# Stepwise mutation of a minibinder against a Clostridium regulator

The target is a winged helix-turn-helix transcriptional regulator from an unclassified Clostridium, possibly a single domain of it.

Target sequence: MNWKMITCCKMKQVLKLKDFEKLVDVIRELEIKKEITVQEVMKITKKSRTTAWRYMKTLVELGVVEAEGNTNNMTYRIR

Starting binder sequence: GYEEYLYMAIPEFEEGYTEASITIGDLIDLIEDWAEDIGAAGDVDIKAKIKTLRALKKEVEGKSPKEQKAIFKKAKKIVKKAIKRLKKLAA

Co-folded model of the target and the binder:
Amino acid sequence: MNWKMITCCKMKQVLKLKDFEKLVDVIRELEIKKEITVQEVMKITKKSRTTAWRYMKTLVELGVVEAEGNTNNMTYRIR
Amino acid sequence: GYEEYLYMAIPEFEEGYTEASITIGDLIDLIEDWAEDIGAAGDVDIKAKIKTLRALKKEVEGKSPKEQKAIFKKAKKIVKKAIKRLKKLAA
């Protein structure tokens, strides 16, 4: 099954190349852990909290992840 | 958009959510993306501000907390001027 390829294609269609490269790492970690925090996204991507939120908002809009929590305690799960 | 994200990112270091060097880097990326999207990537003023911000990002690494706050204050001033310039160019 090509779920990973379909997800990558969706991400490429809406993201600049530099953002896509960072989010591939996020998706890989999320598939392993099933749930990650905004702090983990910041560590993986080396980006600010604001950018991490923007990245994960894109993944929520694409239907790839679900978000739970508040600004400082956001967690994300595979949908 | 970009203006909103810049204003949300500006306080990240001072409020303790993100390291100074990382915050400055994100501010640079947002300014570059905004300039590119409005066809202003070649603007001399924006390019000069980005160059200065890159120097400040490098300078802030390894500094004491007090020095980082002073360096970040300089970066914040430049980012606010870049926002003003980009708004003018987009009009």
């Amino acid at each position: 099954m090509n779920w990973k390829m379909i997800t990558c294609c969706k991400m490429k269609q809406v993201l600049k190349l530099k953002d896509f490269e960072k989010l591939v790492d996020v998706i890989r970690e999320l598939e392993i852990k099933k749930e990650i925090t905004v702090q983990e996204v910041m560590k993986i991507t080396k980006k600010s909290r604001t950018t991490a939120w923007r990245y994960m908002k894109t993944l929520v809009e694409l239907g790839v992840v679900e978000a739970e929590g508040n600004t400082n305690n956001m967690t994300y799960r595979i949908r | 958009g970009y203006e909103e994200y810049l204003y949300m990112a500006i306080p990240e270091f001072e409020e303790g959510y993100t390291e100074a060097s990382i915050t400055i880097g994100d501010l640079i990326d947002l300014i570059e993306d905004w300039a590119e999207d409005i066809g202003a990537a070649g603007d001399v003023d924006i390019k000069a501000k980005i160059k200065t911000l890159r120097a400040l990002k490098k300078e802030v690494e390894g500094k004491s907390p007090k020095e980082q706050k002073a360096i970040f204050k300089k970066a914040k001033k430049i980012v606010k001027k870049a926002i003003k310039r980009l708004k003018k160019l987009a009009a």

Every structure and binding outcome here comes from computation rather than measurement.

## Step 1

Four binder residues change: M to H at position 8, I to Y at 22, D to W at 26 and D to Q at 33. On the target, M8 rests against T50 and W53, I22 touches K47, D26 hydrogen-bonds to S48 and T51, and D33 pairs with K16 and K18.

The variant is predicted to bind worse, so the starting design remains the incumbent, the best so far. No reliable pose emerges, perhaps partly because tryptophan cannot replace aspartate's hydrogen bonds.

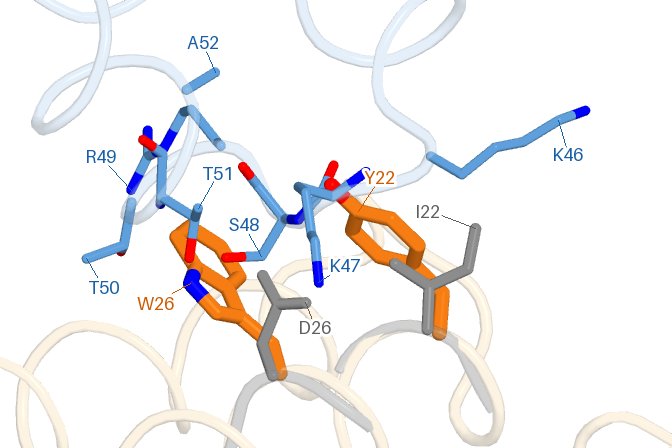
D to W at 26 and I to Y at 22, overlaid on the earlier pose near target K47, S48 and T51, with old side chains gray, new ones orange and target residues blue. Throughout, dashed lines are the polar contacts of just the one model drawn; some don't hold up in repeat predictions, and the text doesn't count them.

## Step 2

The mutations are A to L at position 9, T to V at 23 and K to R at 88. Only A9, in helix 1, touches the target, at T50.

By the model, this design is far more likely to bind, and it becomes the incumbent. L9 still meets target T50, and its larger nonpolar surface may fit the threonine's methyl group better, though no mutation is tested alone. Binder E12 gains a hydrogen bond to the T50 backbone, and D26 a salt bridge to target K47.

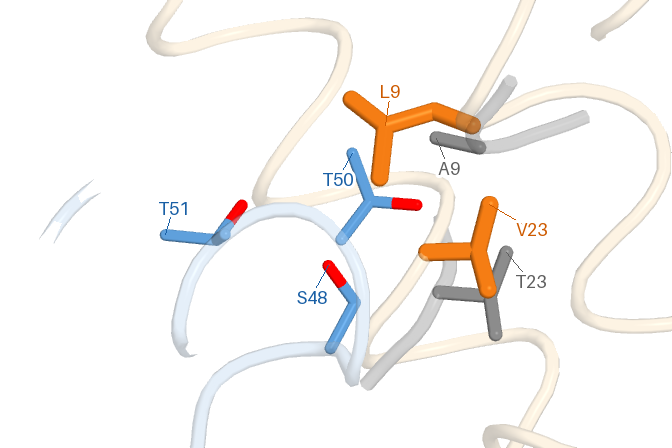
A to L at 9 and T to V at 23, with target S48, T50 and T51.

## Step 3

Next come E to L at position 12 and Y to F at 17. Both old residues touch target R49, and E12 also hydrogen-bonds to T50 and to the backbone of both.

The pair is expected to hurt badly and is dropped. The pose becomes uncertain, plausibly because leucine's side chain cannot accept hydrogen bonds.

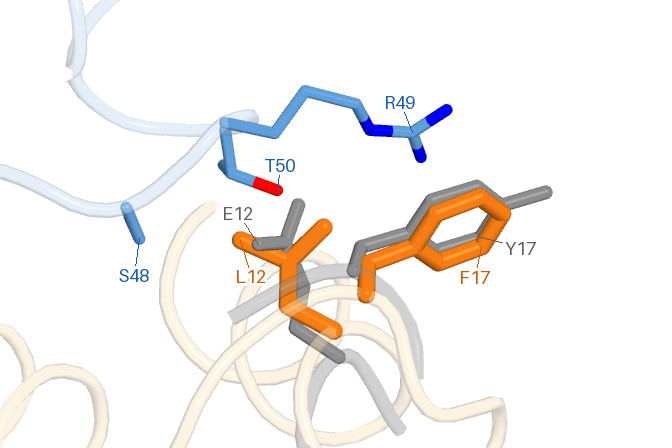
E to L at 12 and Y to F at 17, overlaid on the earlier pose beside target R49 and T50.

## Step 4

This step makes P to A at position 11 and K to L at 80, both without steady target contact.

The result is superior by the score, and both mutations carry forward. Neither new residue reaches the target, and binder E12 even loses its salt bridge to target R49. Removing a proline may steady helix 1 next to E12, but the contacts do not explain the gain.

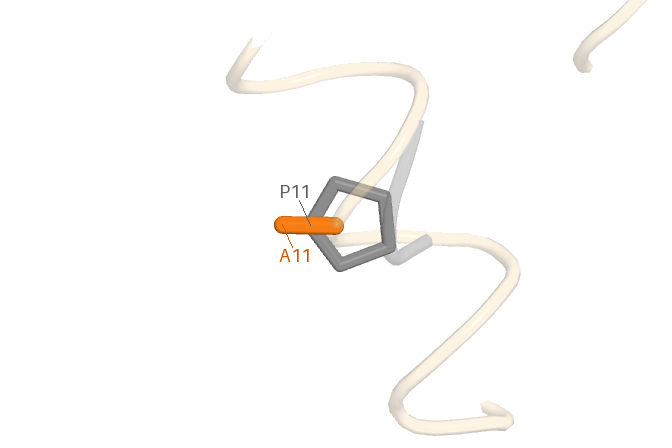
P to A at 11, with no target residue near enough to draw.

## Step 5

The binder takes Y to D at position 17, T to R at 18, K to Q at 47 and R to K at 88. In its loop, Y17 grazes target R49 and T18 lies against target S48; the other two make no steady contact.

Predicted binding is much worse, and the incumbent stays. No dependable pose is found. An arginine at 18 may be repelled by target K47 and R49.

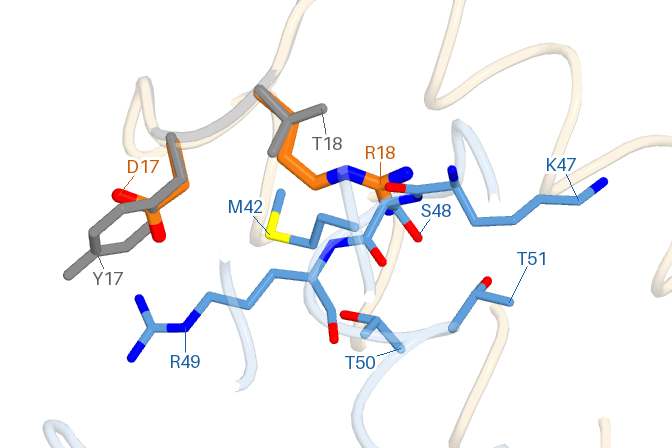
T to R at 18 and Y to D at 17, overlaid on the earlier pose near target K47, S48 and R49.

## Step 6

Two tyrosines are replaced: Y to S at position 5 and Y to R at 17. Y5 lies against target R54, while Y17 brushes R49.

The model rates this variant far less likely to bind and cannot place it confidently, so it is discarded. Serine probably gives up useful packing, and arginine brings positive charge toward target R49.

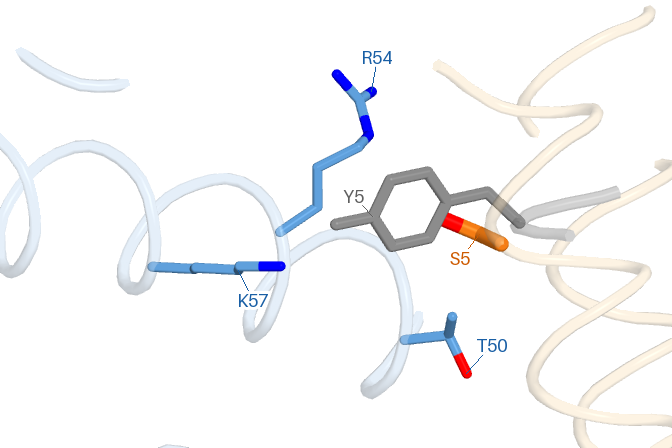
Y to S at 5, with target T50, R54 and K57.

## Step 7

Here the mutations are E to H at position 12 and D to S at 37. E12 hydrogen-bonds to target R49 and T50, and D37 forms a salt bridge with target K16.

Far inferior by the score, the variant is set aside. Its pose is unresolved, but losing two acids opposite a basic surface is a plausible cause.

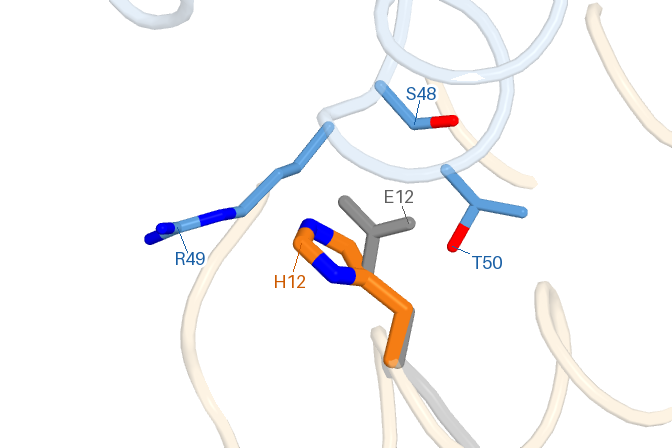
E to H at 12, beside target S48, R49 and T50.

## Step 8

Helix 2 receives I to Q at position 22, L to Q at 30, E to D at 32 and D to W at 37. On the target, I22 leans on K47 and S48, L30 skims R54 and D37 pairs with K16; E32 has no steady partner.

The combination is predicted to bind much worse and is not kept. With no trustworthy pose, lost nonpolar packing and a lost salt bridge are both suspects.

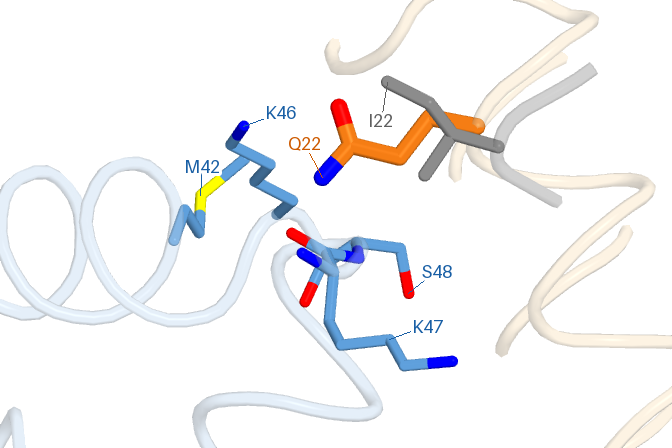
I to Q at 22, near target K46, K47 and S48.

## Step 9

The mutations are G to D at position 1, F to L at 13, K to Q at 47 and K to F at 49. None of these binder residues steadily touches the target.

Together they are expected to help, giving a new incumbent. They add no contacts. A more negative net charge may suit the basic target surface, or the fold may benefit; the interface does not settle it.

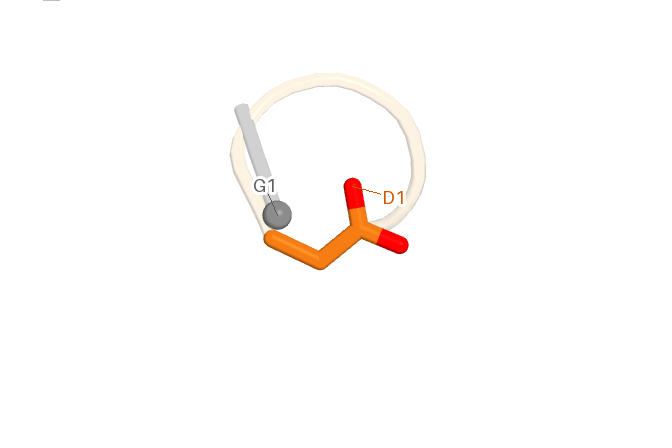
G to D at 1, with no target residue within drawing range.

## Step 10

This step combines Y to E at position 5, M to E at 8, E to Q at 12 and D to Y at 33. On the target, Y5 and M8 cover T50, W53 and R54, E12 bonds to R49 and T50, and D33 pairs with K18.

Binding is predicted to be far worse, so the incumbent holds. E5 gains a salt bridge to target R54 and Y33 a hydrogen bond to target D19. These apparently cannot offset the lost packing on W53 and the backbone hydrogen bonds that Q12 fails to make.

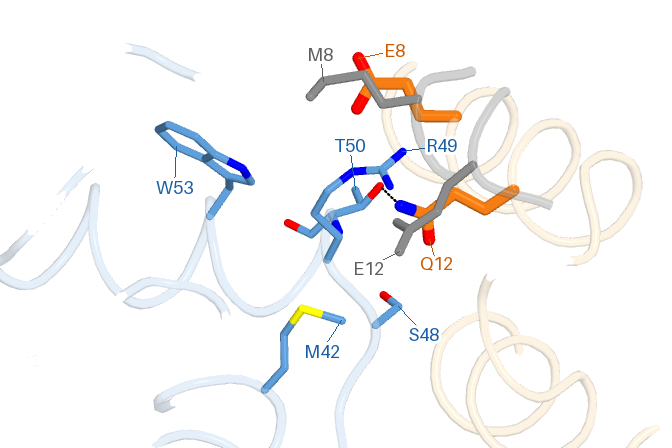
E to Q at 12 and M to E at 8, with target R49, T50 and W53.

## Step 11

Now I goes to V at position 22, D to I at 26 and D to G at 37. I22 touches target K47 and S48, D26 bonds to K47, S48 and T51, and D37 pairs with K16.

The set is expected to hurt greatly and is rejected. No clear pose remains. Isoleucine cannot reproduce the polar network of D26, and glycine may loosen the helix.

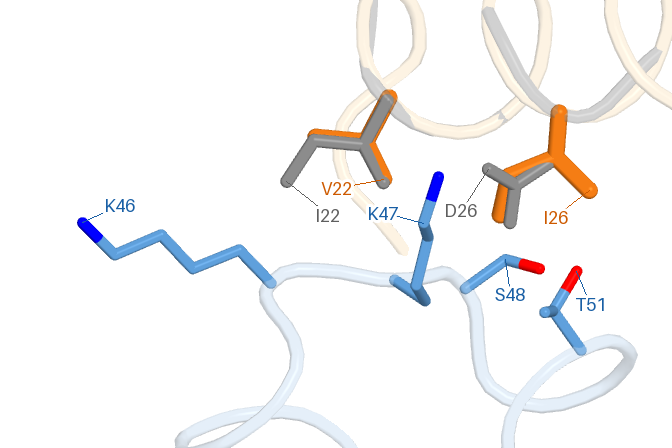
D to I at 26 and I to V at 22, overlaid on the earlier pose near target K47, S48 and T51.

## Step 12

The binder receives E to F at position 12, which hydrogen-bonds to target R49 and T50, and I to L at 22, which contacts target K47 and S48.

By the model, binding is much less likely, and neither mutation is kept. The pose is uncertain. As with the other replacements of E12, the missing carboxylate is a likely reason.

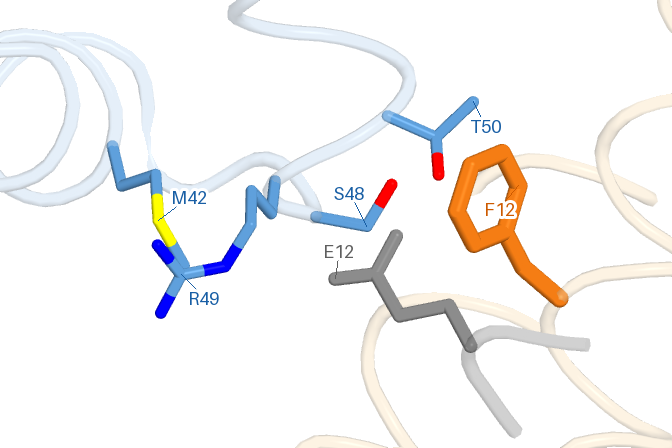
E to F at 12, with target S48, R49 and T50.

## Step 13

Helix 1 takes L to E at position 9 and E to D at 15. L9 sits against target T50, and E15 forms a salt bridge with target R49.

This design is far inferior by the score and is dropped. D15 keeps the bridge and E9 adds hydrogen bonds to target S48 and T51, yet binder Y5 and M8 lose target W53. Burying a charge at position 9 may be costly and may shift the helix.

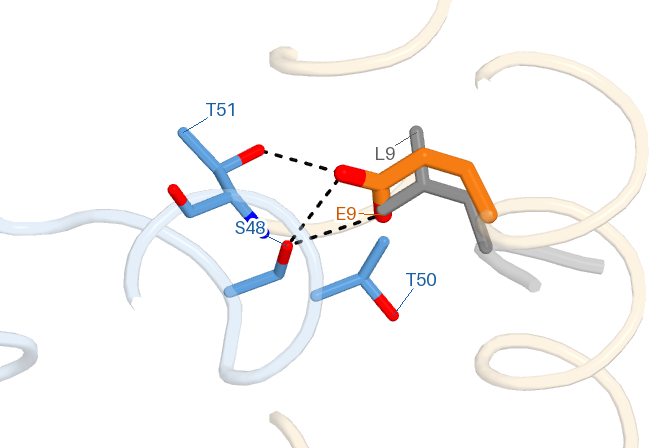
L to E at 9, with target S48, T50 and T51.

## Step 14

The mutations are Y to Q at position 2, M to E at 8 and D to S at 29. On the target, Y2 grazes K16, M8 covers T50 and W53, and D29 pairs with K47.

The variant is predicted to bind worse, leaving the incumbent unchanged. Q2 has no steady contact, E8 only brushes target T50, and S29 hydrogen-bonds to target K18. That bond seems poor compensation for the lost packing and salt bridge.

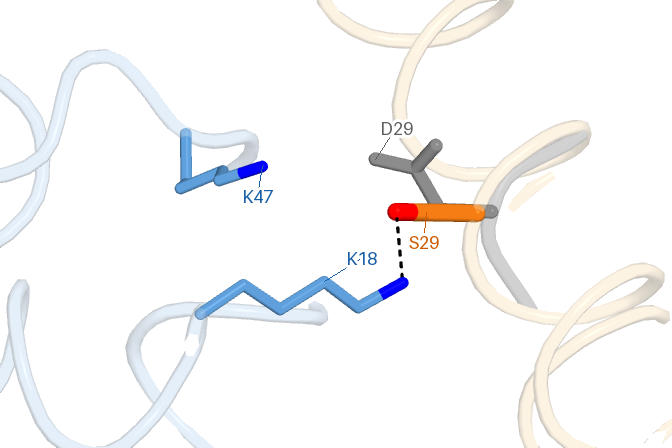
D to S at 29, with target K18 and K47.

## Step 15

This step makes D to E at position 33 and E to A at 36. D33 pairs with target K18 while lying near the like-charged D19, and E36 pairs with target K16.

The changes are expected to hurt and are not carried forward. E33 switches its salt bridge to target R54 without escaping D19, and A36 loses contact. Leaving the lysines with fewer acidic partners may explain the decline.

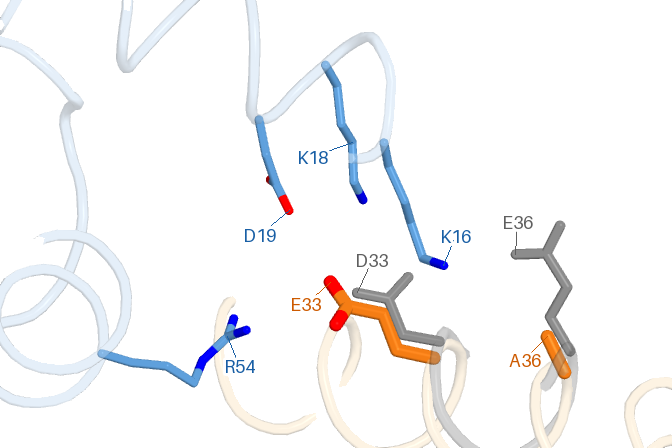
D to E at 33 and E to A at 36, with target K16, K18, D19 and R54.

## Step 16

Two neighbors change: M to S at position 8 and L to S at 9. Both old residues press on target T50, and M8 also on W53.

Predicted binding is far worse, so the incumbent remains. The serines scarcely reach T50, and binder Y5 loses W53 too. This patch seems to need larger, nonpolar side chains.

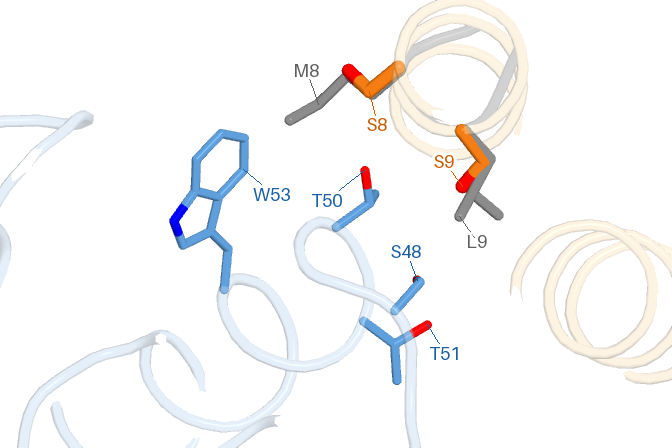
M to S at 8 and L to S at 9, with target T50 and W53.

## Step 17

The mutations are M to I at position 8, D to H at 26, D to Y at 29 and E to Y at 36. M8 contacts target T50 and W53, while the acids pair with target K47 and K16, D26 also bonding to S48 and T51.

The model finds the variant much less likely to bind, and it is discarded. Its pose is unreliable, probably reflecting the replacement of three acids by bulky rings.

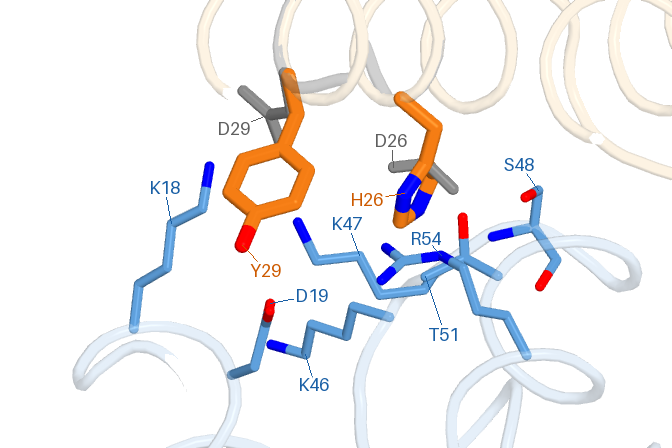
D to H at 26 and D to Y at 29, overlaid on the earlier pose near target K18, K47 and S48.

## Step 18

Here L goes to M at position 9, E to L at 15 and E to F at 36. L9 touches target T50, and the glutamates pair with target R49 and K16, respectively.

The variant is inferior by the score and is not adopted. M9 retains T50, but L15 loses contact and F36 merely grazes K16, suggesting that the two missing salt bridges matter.

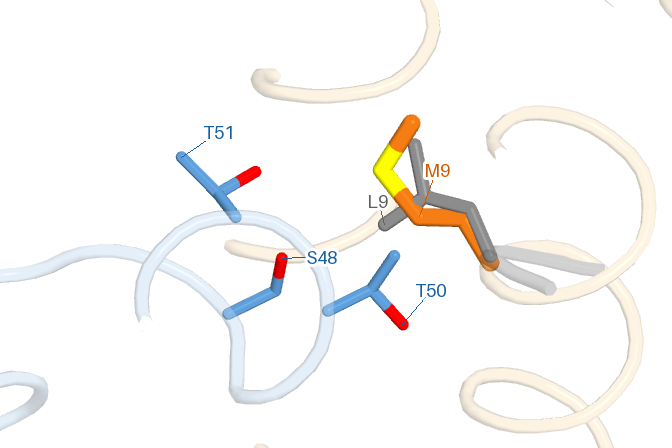
L to M at 9, with target S48, T50 and T51.

## What the predictions favor

The best design carries the mutations of steps 2, 4 and 9. It has a confidently modelled interface and is predicted to bind far better than the start.

Final binder sequence: DYEEYLYMLIAELEEGYTEASIVIGDLIDLIEDWAEDIGAAGDVDIQAFIKTLRALKKEVEGKSPKEQKAIFKKAKKIVLKAIKRLKRLAA

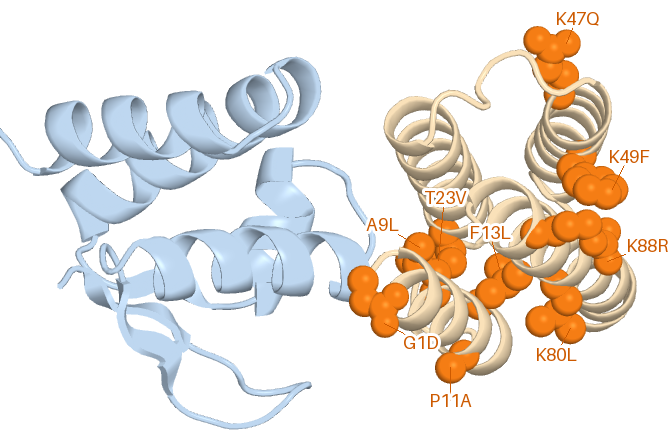
The final complex, target pale blue and binder pale orange, with side chains that differ from the start as orange spheres.

Mutations always came in groups, so preferences at single positions are inferences. The predictions favor two carboxylates at the core: binder E12, hydrogen-bonding to target R49 and T50, and binder D26, engaging target K47, S48 and T51. Beside them, binder Y5, M8 and L9 supply sizeable aromatic or nonpolar side chains for target T50, W53 and R54, while T18 and I22 rest against target S48.

Around this core, the model favors acids: binder E15 for target R49, D29 for K47, D33 for K18, and E36 and D37 for K16. Changes outside the interface are also worth trying. The predictions argue against replacing E12 or D26, putting small or charged residues at binder positions 5, 8 and 9, adding arginine to the loop at 17 and 18, or trading the surrounding acids for uncharged side chains.